Reading mutations in a nanobody against bacterial acyl carrier protein

The starting design is a nanobody that sits with its three binding loops, CDR1, CDR2 and CDR3, against a largely helical face of a bacterial acyl carrier protein. Every structure and binding effect described here is predicted by computation, and none is measured.

Target sequence: METKFLEQFTELLEMEQPVKLNDIFREYENWDSLAYLSVISFVDEEYGIVIPREEFGKMKTVKDIIDYIAANS

Starting nanobody: QLQLVESGGGLVQPGGSLRLSCAASGFSLDTFGMAWVRQPHGKGLEYIATIIDEGSDIWYSDSVKGRFTISRDNAKNTLYLQMNSLKPEDTAMYYCARLSAYRRRLRFTYKGQGTQVTVSS

Backbone model:
Amino acid sequence: METKFLEQFTELLEMEQPVKLNDIFREYENWDSLAYLSVISFVDEEYGIVIPREEFGKMKTVKDIIDYIAANS
Amino acid sequence: QLQLVESGGGLVQPGGSLRLSCAASGFSLDTFGMAWVRQPHGKGLEYIATIIDEGSDIWYSDSVKGRFTISRDNAKNTLYLQMNSLKPEDTAMYYCARLSAYRRRLRFTYKGQGTQVTVSS
Repeated sequence: METKFLEQFTELLEMEQPVKLNDIFREYENWDSLAYLSVISFVDEEYGIVIPREEFGKMKTVKDIIDYIAANS
Repeated sequence: QLQLVESGGGLVQPGGSLRLSCAASGFSLDTFGMAWVRQPHGKGLEYIATIIDEGSDIWYSDSVKGRFTISRDNAKNTLYLQMNSLKPEDTAMYYCARLSAYRRRLRFTYKGQGTQVTVSS
């Protein structure tokens, strides 16, 4: 759920601080194409959901990702 | 069914050129990253080129940089590798691969059966 996702997302991106729902993930200092690929891969592997590139491009916050997963579960 | 089918390999003299193709089906090339990897006979796999985010992030290994060009045609769902100035050390089986990442480290989820490139006098 949200708490578990935040913990997994923090570990996935190797963040020094816990990720928060309202974080704008593209503003993370370590955000790059590998971060993108890690997130897309994680959502596919853990939830069986492939986020299309166009849809991911519309997302700004970590909550946007969670909301997409919930809507497509 | 996910499929990757490489083609375009062959025998070529040093200094020659080849263009490899990889036809993908069952997924869209622009959602995940794609790579060309190669395996010389009896050796491990080597990543030689990657493309992520519809081609906005392209990487080449030092061994091929300046000689090889990765590209894709999203309308045909096909990945390409243009290989110029080929050397005997480029002799290998060439695979295209769909990329994933784990904790910001590249890995591939799928690869095709490969196409052989042999560079010899």

Residues are numbered sequentially along each chain, not by an antibody scheme. The target offers a hydrophobic stretch, made of L34, Y36, L37 and I40, with charged residues around it. The nanobody covers this stretch with F32, I52, A101 and L106. Around the edge, its R98, R104 and R107 form salt bridges with the target's D44, D32 and E45 respectively, and its D30 pairs with the target's R53. Each mutant is compared with the parent, meaning the best design up to that point.

1. What happens with R to Y at position 107, in CDR3? Result: The mutation is predicted to be beneficial, and this mutant becomes the parent. The arginine's salt bridge with target E45 gives way to a hydrogen bond from tyrosine to the same residue. Elsewhere, nanobody F32 and R104 gain contact with target L37 and L34 respectively, while R104 loses a backbone hydrogen bond to target S38. A neutral partner seems sufficient for E45, and the benefit may come from the added packing.

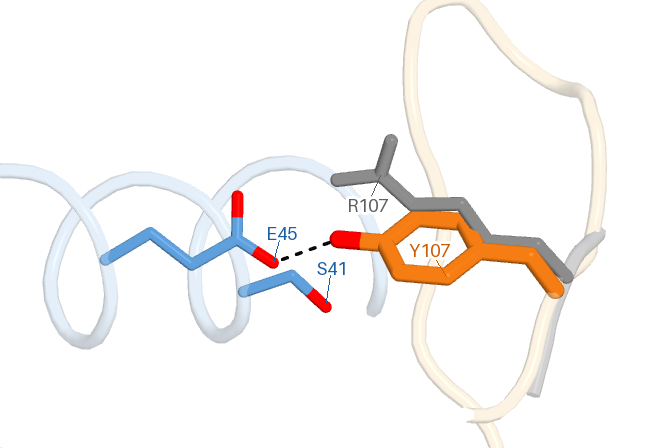
R to Y at position 107, with the old side chain in gray, the new one in orange, and target S41 and E45 in blue. In every panel, a dashed line is a polar contact in that particular model; the text follows the consensus of the predictions, so the two can differ.

2. How does R to L at position 103, in the same loop, fare? Result: It is predicted to be deleterious, so the parent stays. Leucine lies against target L12 and E14 just as arginine does, but a salt bridge between nanobody E54 and target R53 disappears. A positive side chain probably suits the acidic E14 better than a hydrocarbon does.

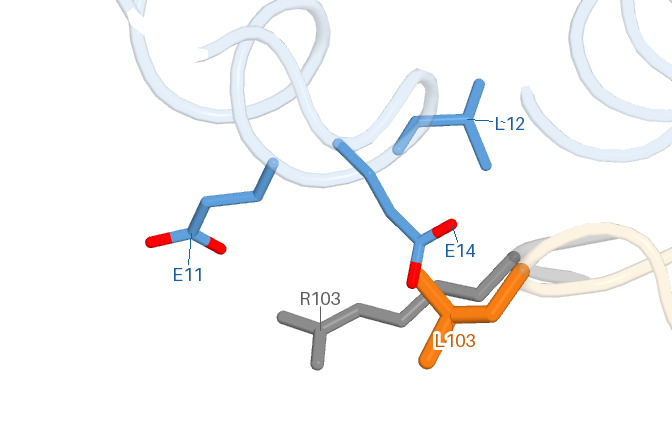
R to L at position 103, beside target E11, L12 and E14.

3. What does S to I at position 100 of CDR3 do? Result: The change is predicted to be damaging and is not kept. Serine only grazes target L37 and S41, whereas isoleucine rests on S41. That contact comes with losses: the salt bridges from nanobody E54 and R98 to target R53 and D44, and the packing of nanobody R103 on target E14. The larger side chain may push its neighbours out of position.

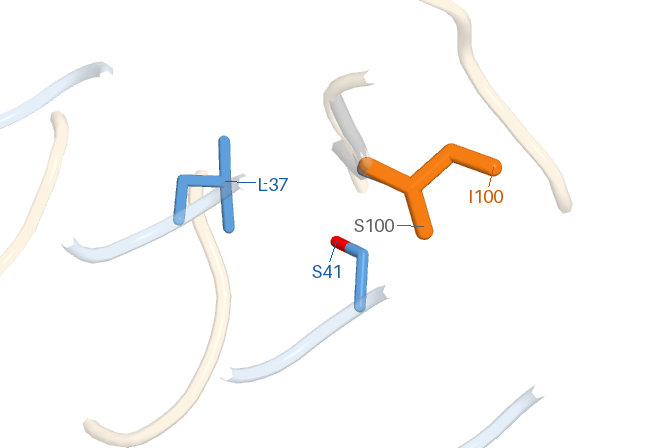
S to I at position 100, with target L37 and S41.

4. And R to S at position 104, in the middle of CDR3? Result: This mutation is predicted to be deleterious, and arginine stays. In the parent it forms a salt bridge with target D32, hydrogen bonds to the backbone of N30 and leans on L34. Serine replaces these with a hydrogen bond to target E14, and appears too short to span this part of the surface.

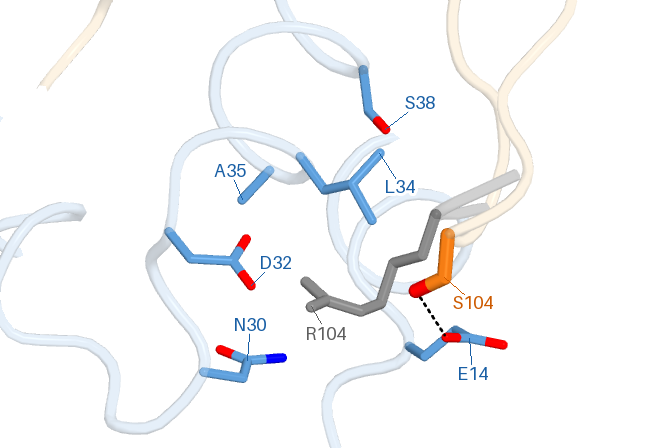
R to S at position 104, among target E14, N30, D32 and L34.

5. In CDR2, what follows from I to T at position 52? Result: Threonine is predicted to be strongly damaging, and the parent is retained. Isoleucine packs against target S33 and L37, while threonine hydrogen bonds to S33 and no longer reaches L37. Both side chains branch close to the backbone, but threonine is smaller and polar. Its hydrogen bond is apparently a poor exchange for hydrophobic contact.

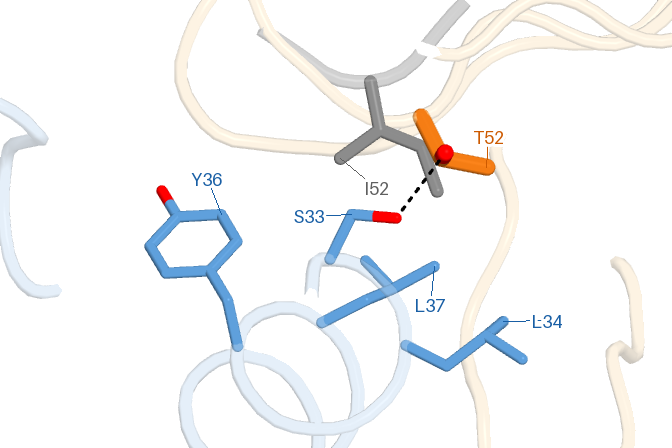
I to T at position 52, facing target S33, L34, Y36 and L37.

6. What about R to T at position 98, at the base of CDR3? Result: A strongly deleterious effect is predicted, so arginine remains. Its salt bridge with target D44 is lost, and threonine finds no lasting partner on the target. Nanobody F32 also comes away from target L37 and D44. New contacts from nanobody T31 to target V50 and from nanobody S100 to target S41 do not compensate. The arginine may both pair with the acid and help seat F32.

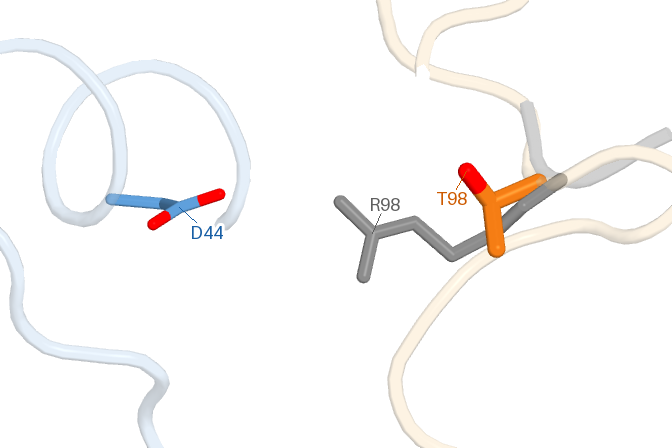
R to T at position 98, with target D44.

7. How does the interface respond to F to Y at position 32, in CDR1? Result: The mutation is predicted to be damaging and is set aside. Phenylalanine touches target L37, I40, D44 and V50. Tyrosine keeps I40 and D44 and adds a hydrogen bond to D44, but gives up L37 and V50. Accommodating the hydroxyl probably draws the ring away from those hydrophobic partners.

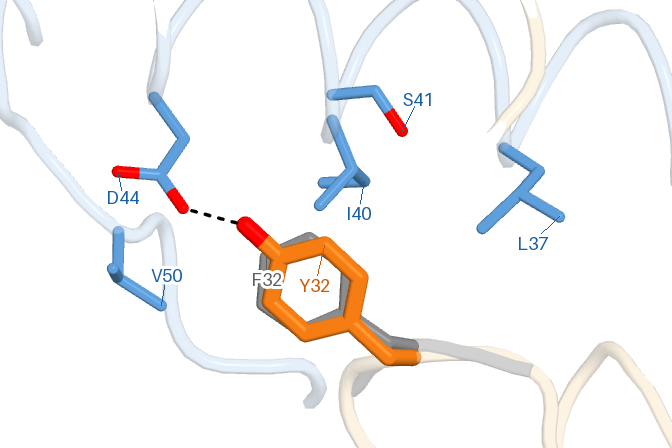
F to Y at position 32, among target L37, I40, D44 and V50.

8. What is the effect of F to I at position 108, late in CDR3? Result: It is predicted to be advantageous, and I108 joins Y107 in the parent. Neither side chain makes sustained contact with the target, and the only new interaction is a hydrogen bond from nanobody S100 to target S41. The contacts do not clearly explain the benefit, though an indirect effect on loop shape is possible.

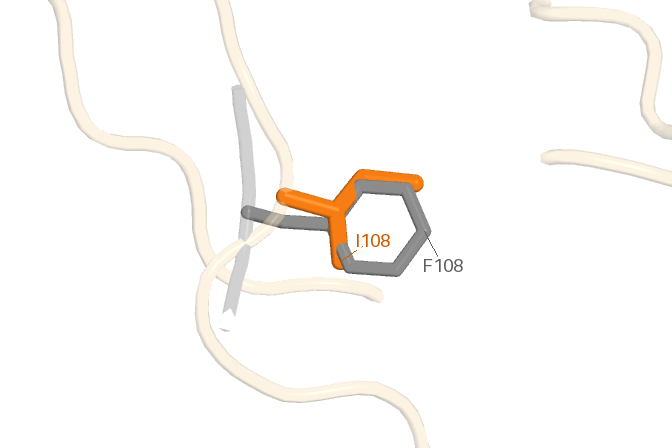
F to I at position 108, with no target residue near enough to be drawn.

9. Back in CDR2, how does I to R at position 52 compare? Result: Arginine is predicted to be deleterious, leaving the parent unchanged. It hydrogen bonds to target S33 and lies along L34, in place of isoleucine's packing on S33 and L37. As with threonine, a polar interaction arrives and L37 is lost, which suggests that this position is best filled by a hydrophobic side chain that reaches L37.

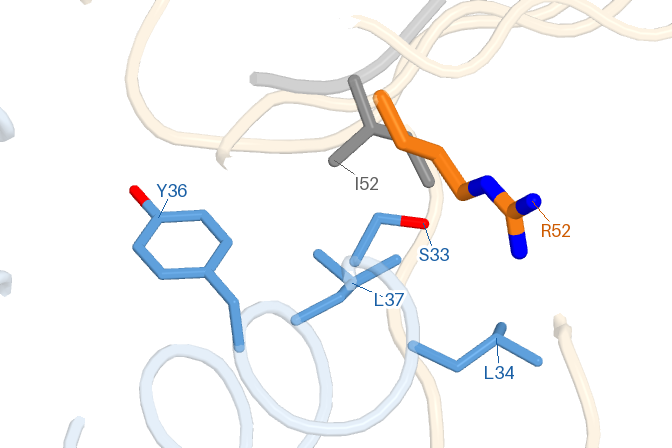
I to R at position 52, near target S33, L34, Y36 and L37.

10. What comes of R to Y at position 104? Result: This mutation is predicted to be beneficial and is carried forward with Y107 and I108. The salt bridge with target D32 goes, but contact with L34 remains, and the ring also packs against target L13, E14 and A35. Tyrosine hydrogen bonds to target N30 and the backbone of L13, and its own backbone bonds to target S38. Broad packing combined with hydrogen bonds seems to outweigh the charge pair.

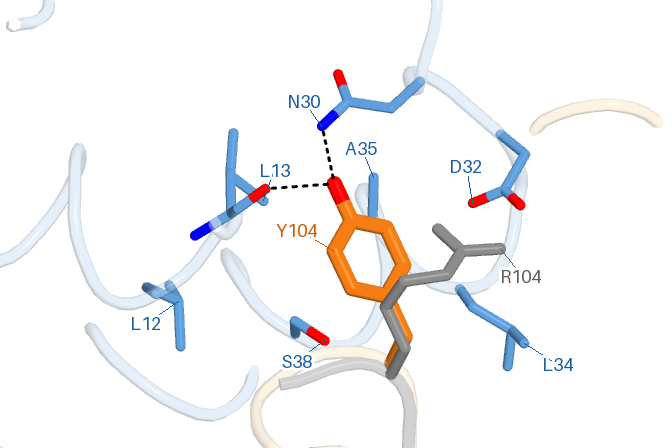
R to Y at position 104, surrounded by target L13, N30, D32, L34, A35 and S38.

11. What happens with D to E at position 53 of the nanobody, in CDR2? Result: The change is predicted to be neutral, and the parent keeps aspartate. Aspartate packs against the target's R53 and forms a salt bridge with it, while the longer glutamate only brushes it. That pairing may contribute little overall, as is common for salt bridges exposed to water.

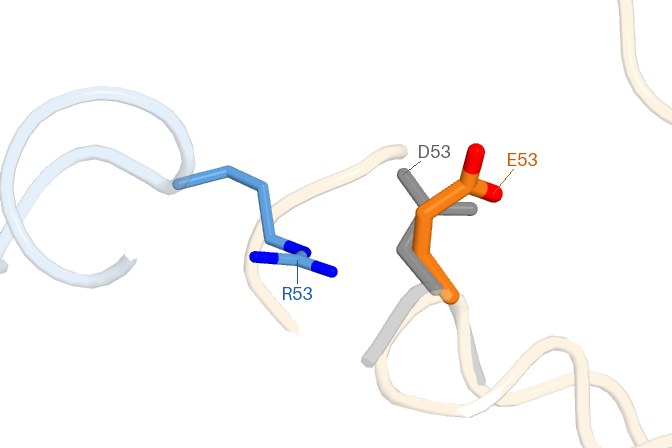
D to E at nanobody position 53, beside the target's R53.

12. How does A to I at position 101 of CDR3 turn out? Result: It is predicted to be highly damaging, so alanine stays. Alanine nestles against target L37 and S38, with a backbone hydrogen bond to S41. Isoleucine adds contact with target L34 but loses that bond. Nanobody F32, I52 and Y102 also part from target L37, Y36 and L12 respectively, and nanobody R72 comes near the like-charged target R53. The space probably fits a methyl group, with the extra bulk shifting the whole binder.

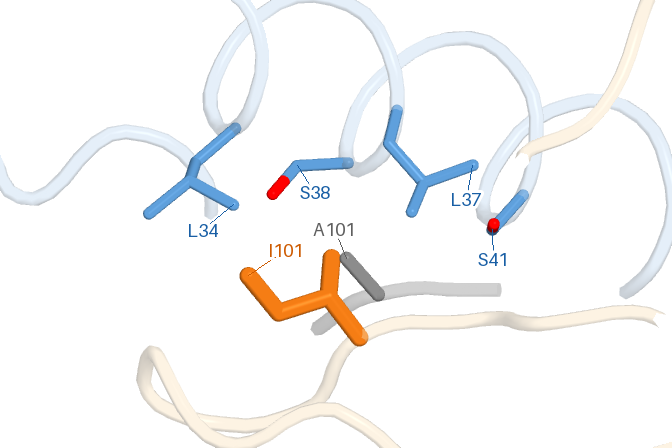
A to I at position 101, against target L34, L37, S38 and S41.

13. One residue earlier, what does S to Y at position 100 bring? Result: Tyrosine is predicted to be deleterious and is not adopted. Where serine hardly meets the target, the ring lies on target S41, D44 and E45 and hydrogen bonds to D44. Nanobody Y104 also gains a bond to the backbone of target N30. However, nanobody F32 loses target D44, and nanobody I52 loses target Y36. As with isoleucine here, added bulk seems to disturb more valuable contacts elsewhere.

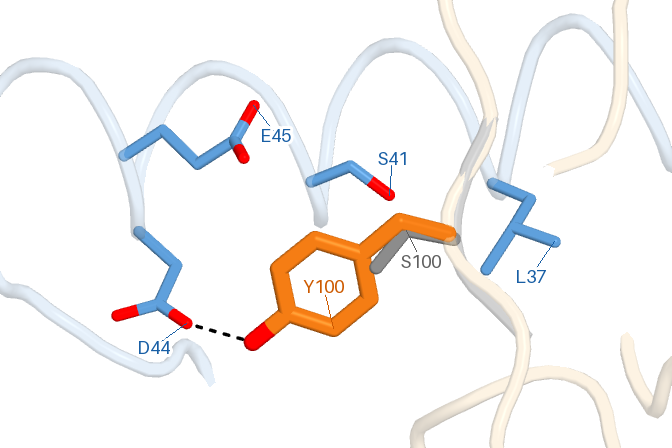
S to Y at position 100, alongside target L37, S41, D44 and E45.

14. In CDR1, what about G to V at position 33? Result: The prediction is a severely damaging effect, and glycine is retained. Valine presses on target L37, which glycine only skims. Meanwhile the neighbouring F32 loses target L37 and D44, and nanobody D57 stops packing against target S33. Valine may crowd out the phenylalanine ring, or disfavor a backbone shape that glycine allows.

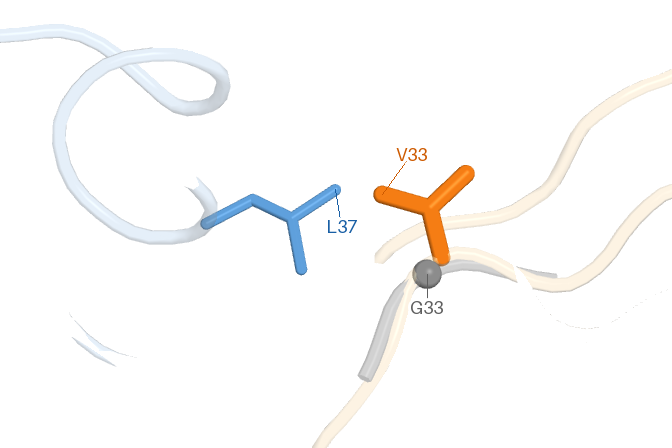
G to V at position 33, next to target L37.

15. What follows from L to F at position 99, early in CDR3? Result: Phenylalanine is predicted to be strongly deleterious, and the parent stands. It turns leucine's glancing contact with target L37 into real packing. Nanobody E54 gains a salt bridge with target R53, and nanobody Y104 a bond to the backbone of target N30. Yet F32 again separates from target L37 and D44, and nanobody A101 loses its backbone bond to target S41. Crowding around L37 is a likely cause.

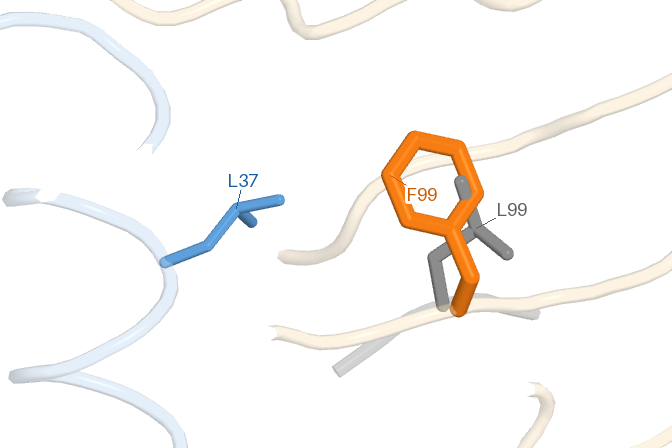
L to F at position 99, with target L37.

16. How does Y to L at position 104 fare? Result: The mutation is predicted to be highly deleterious, so tyrosine stays. Leucine preserves packing on target L13, L34 and A35 and the backbone bond to S38. It loses contact with target E14 and the hydrogen bonds to L13 and N30, while nanobody Y102 and R103 both leave target L12. Together with the serine and arginine variants, this suggests that the site rewards a long side chain with a polar tip.

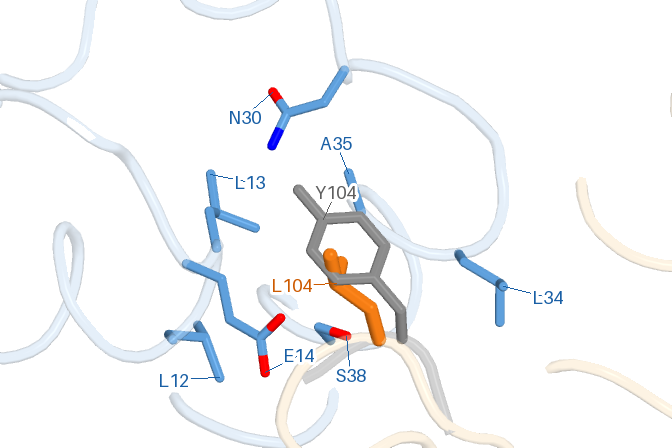
Y to L at position 104, among target L12, L13, E14, N30, L34, A35 and S38.

The best design of the series is mutant 10, which carries R to Y at position 104, R to Y at position 107 and F to I at position 108. Together these mutations are predicted to be strongly advantageous relative to the start, and the interface is modelled with confidence.

Final nanobody: QLQLVESGGGLVQPGGSLRLSCAASGFSLDTFGMAWVRQPHGKGLEYIATIIDEGSDIWYSDSVKGRFTISRDNAKNTLYLQMNSLKPEDTAMYYCARLSAYRYRLYITYKGQGTQVTVSS

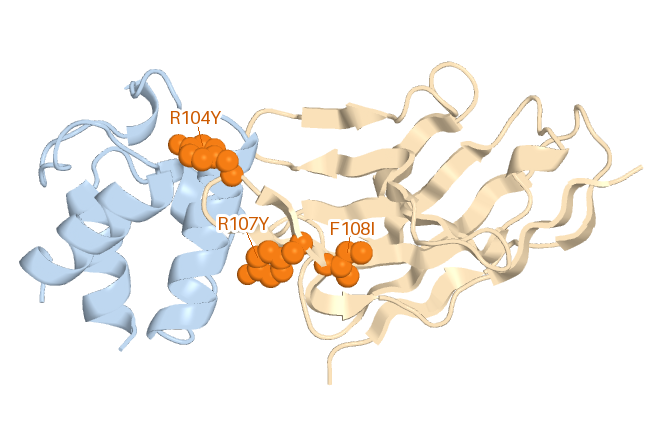
The whole final complex, with the target in pale blue, the nanobody in pale orange and the side chains that differ from the start as orange spheres.

For this target, the predictions favor hydrophobic side chains fitted closely around its L37. Phenylalanine at nanobody position 32 spans target L37, I40 and V50, and isoleucine at 52 covers target S33, Y36 and L37. At 104 they favor tyrosine, whose ring packs against target L13 and L34 while its hydroxyl can form hydrogen bonds.

Around the acidic rim, the preference depends on the site. Arginine is favored at nanobody position 103, beside target E14, and at 98, although its salt bridge with target D44 is not seen in the final model. Tyrosine is favored over arginine at 107, opposite target E45. Either acid is tolerated at nanobody position 53, and isoleucine is preferred to phenylalanine at 108 without contacting the target.

The predictions argue against enlarging nanobody G33, L99, S100 or A101, where each bulkier replacement gains local contact but loses contacts elsewhere. They also disfavor trading hydrophobic packing for a hydrogen bond at 32 or 52, and placing a short or purely hydrophobic side chain at 104.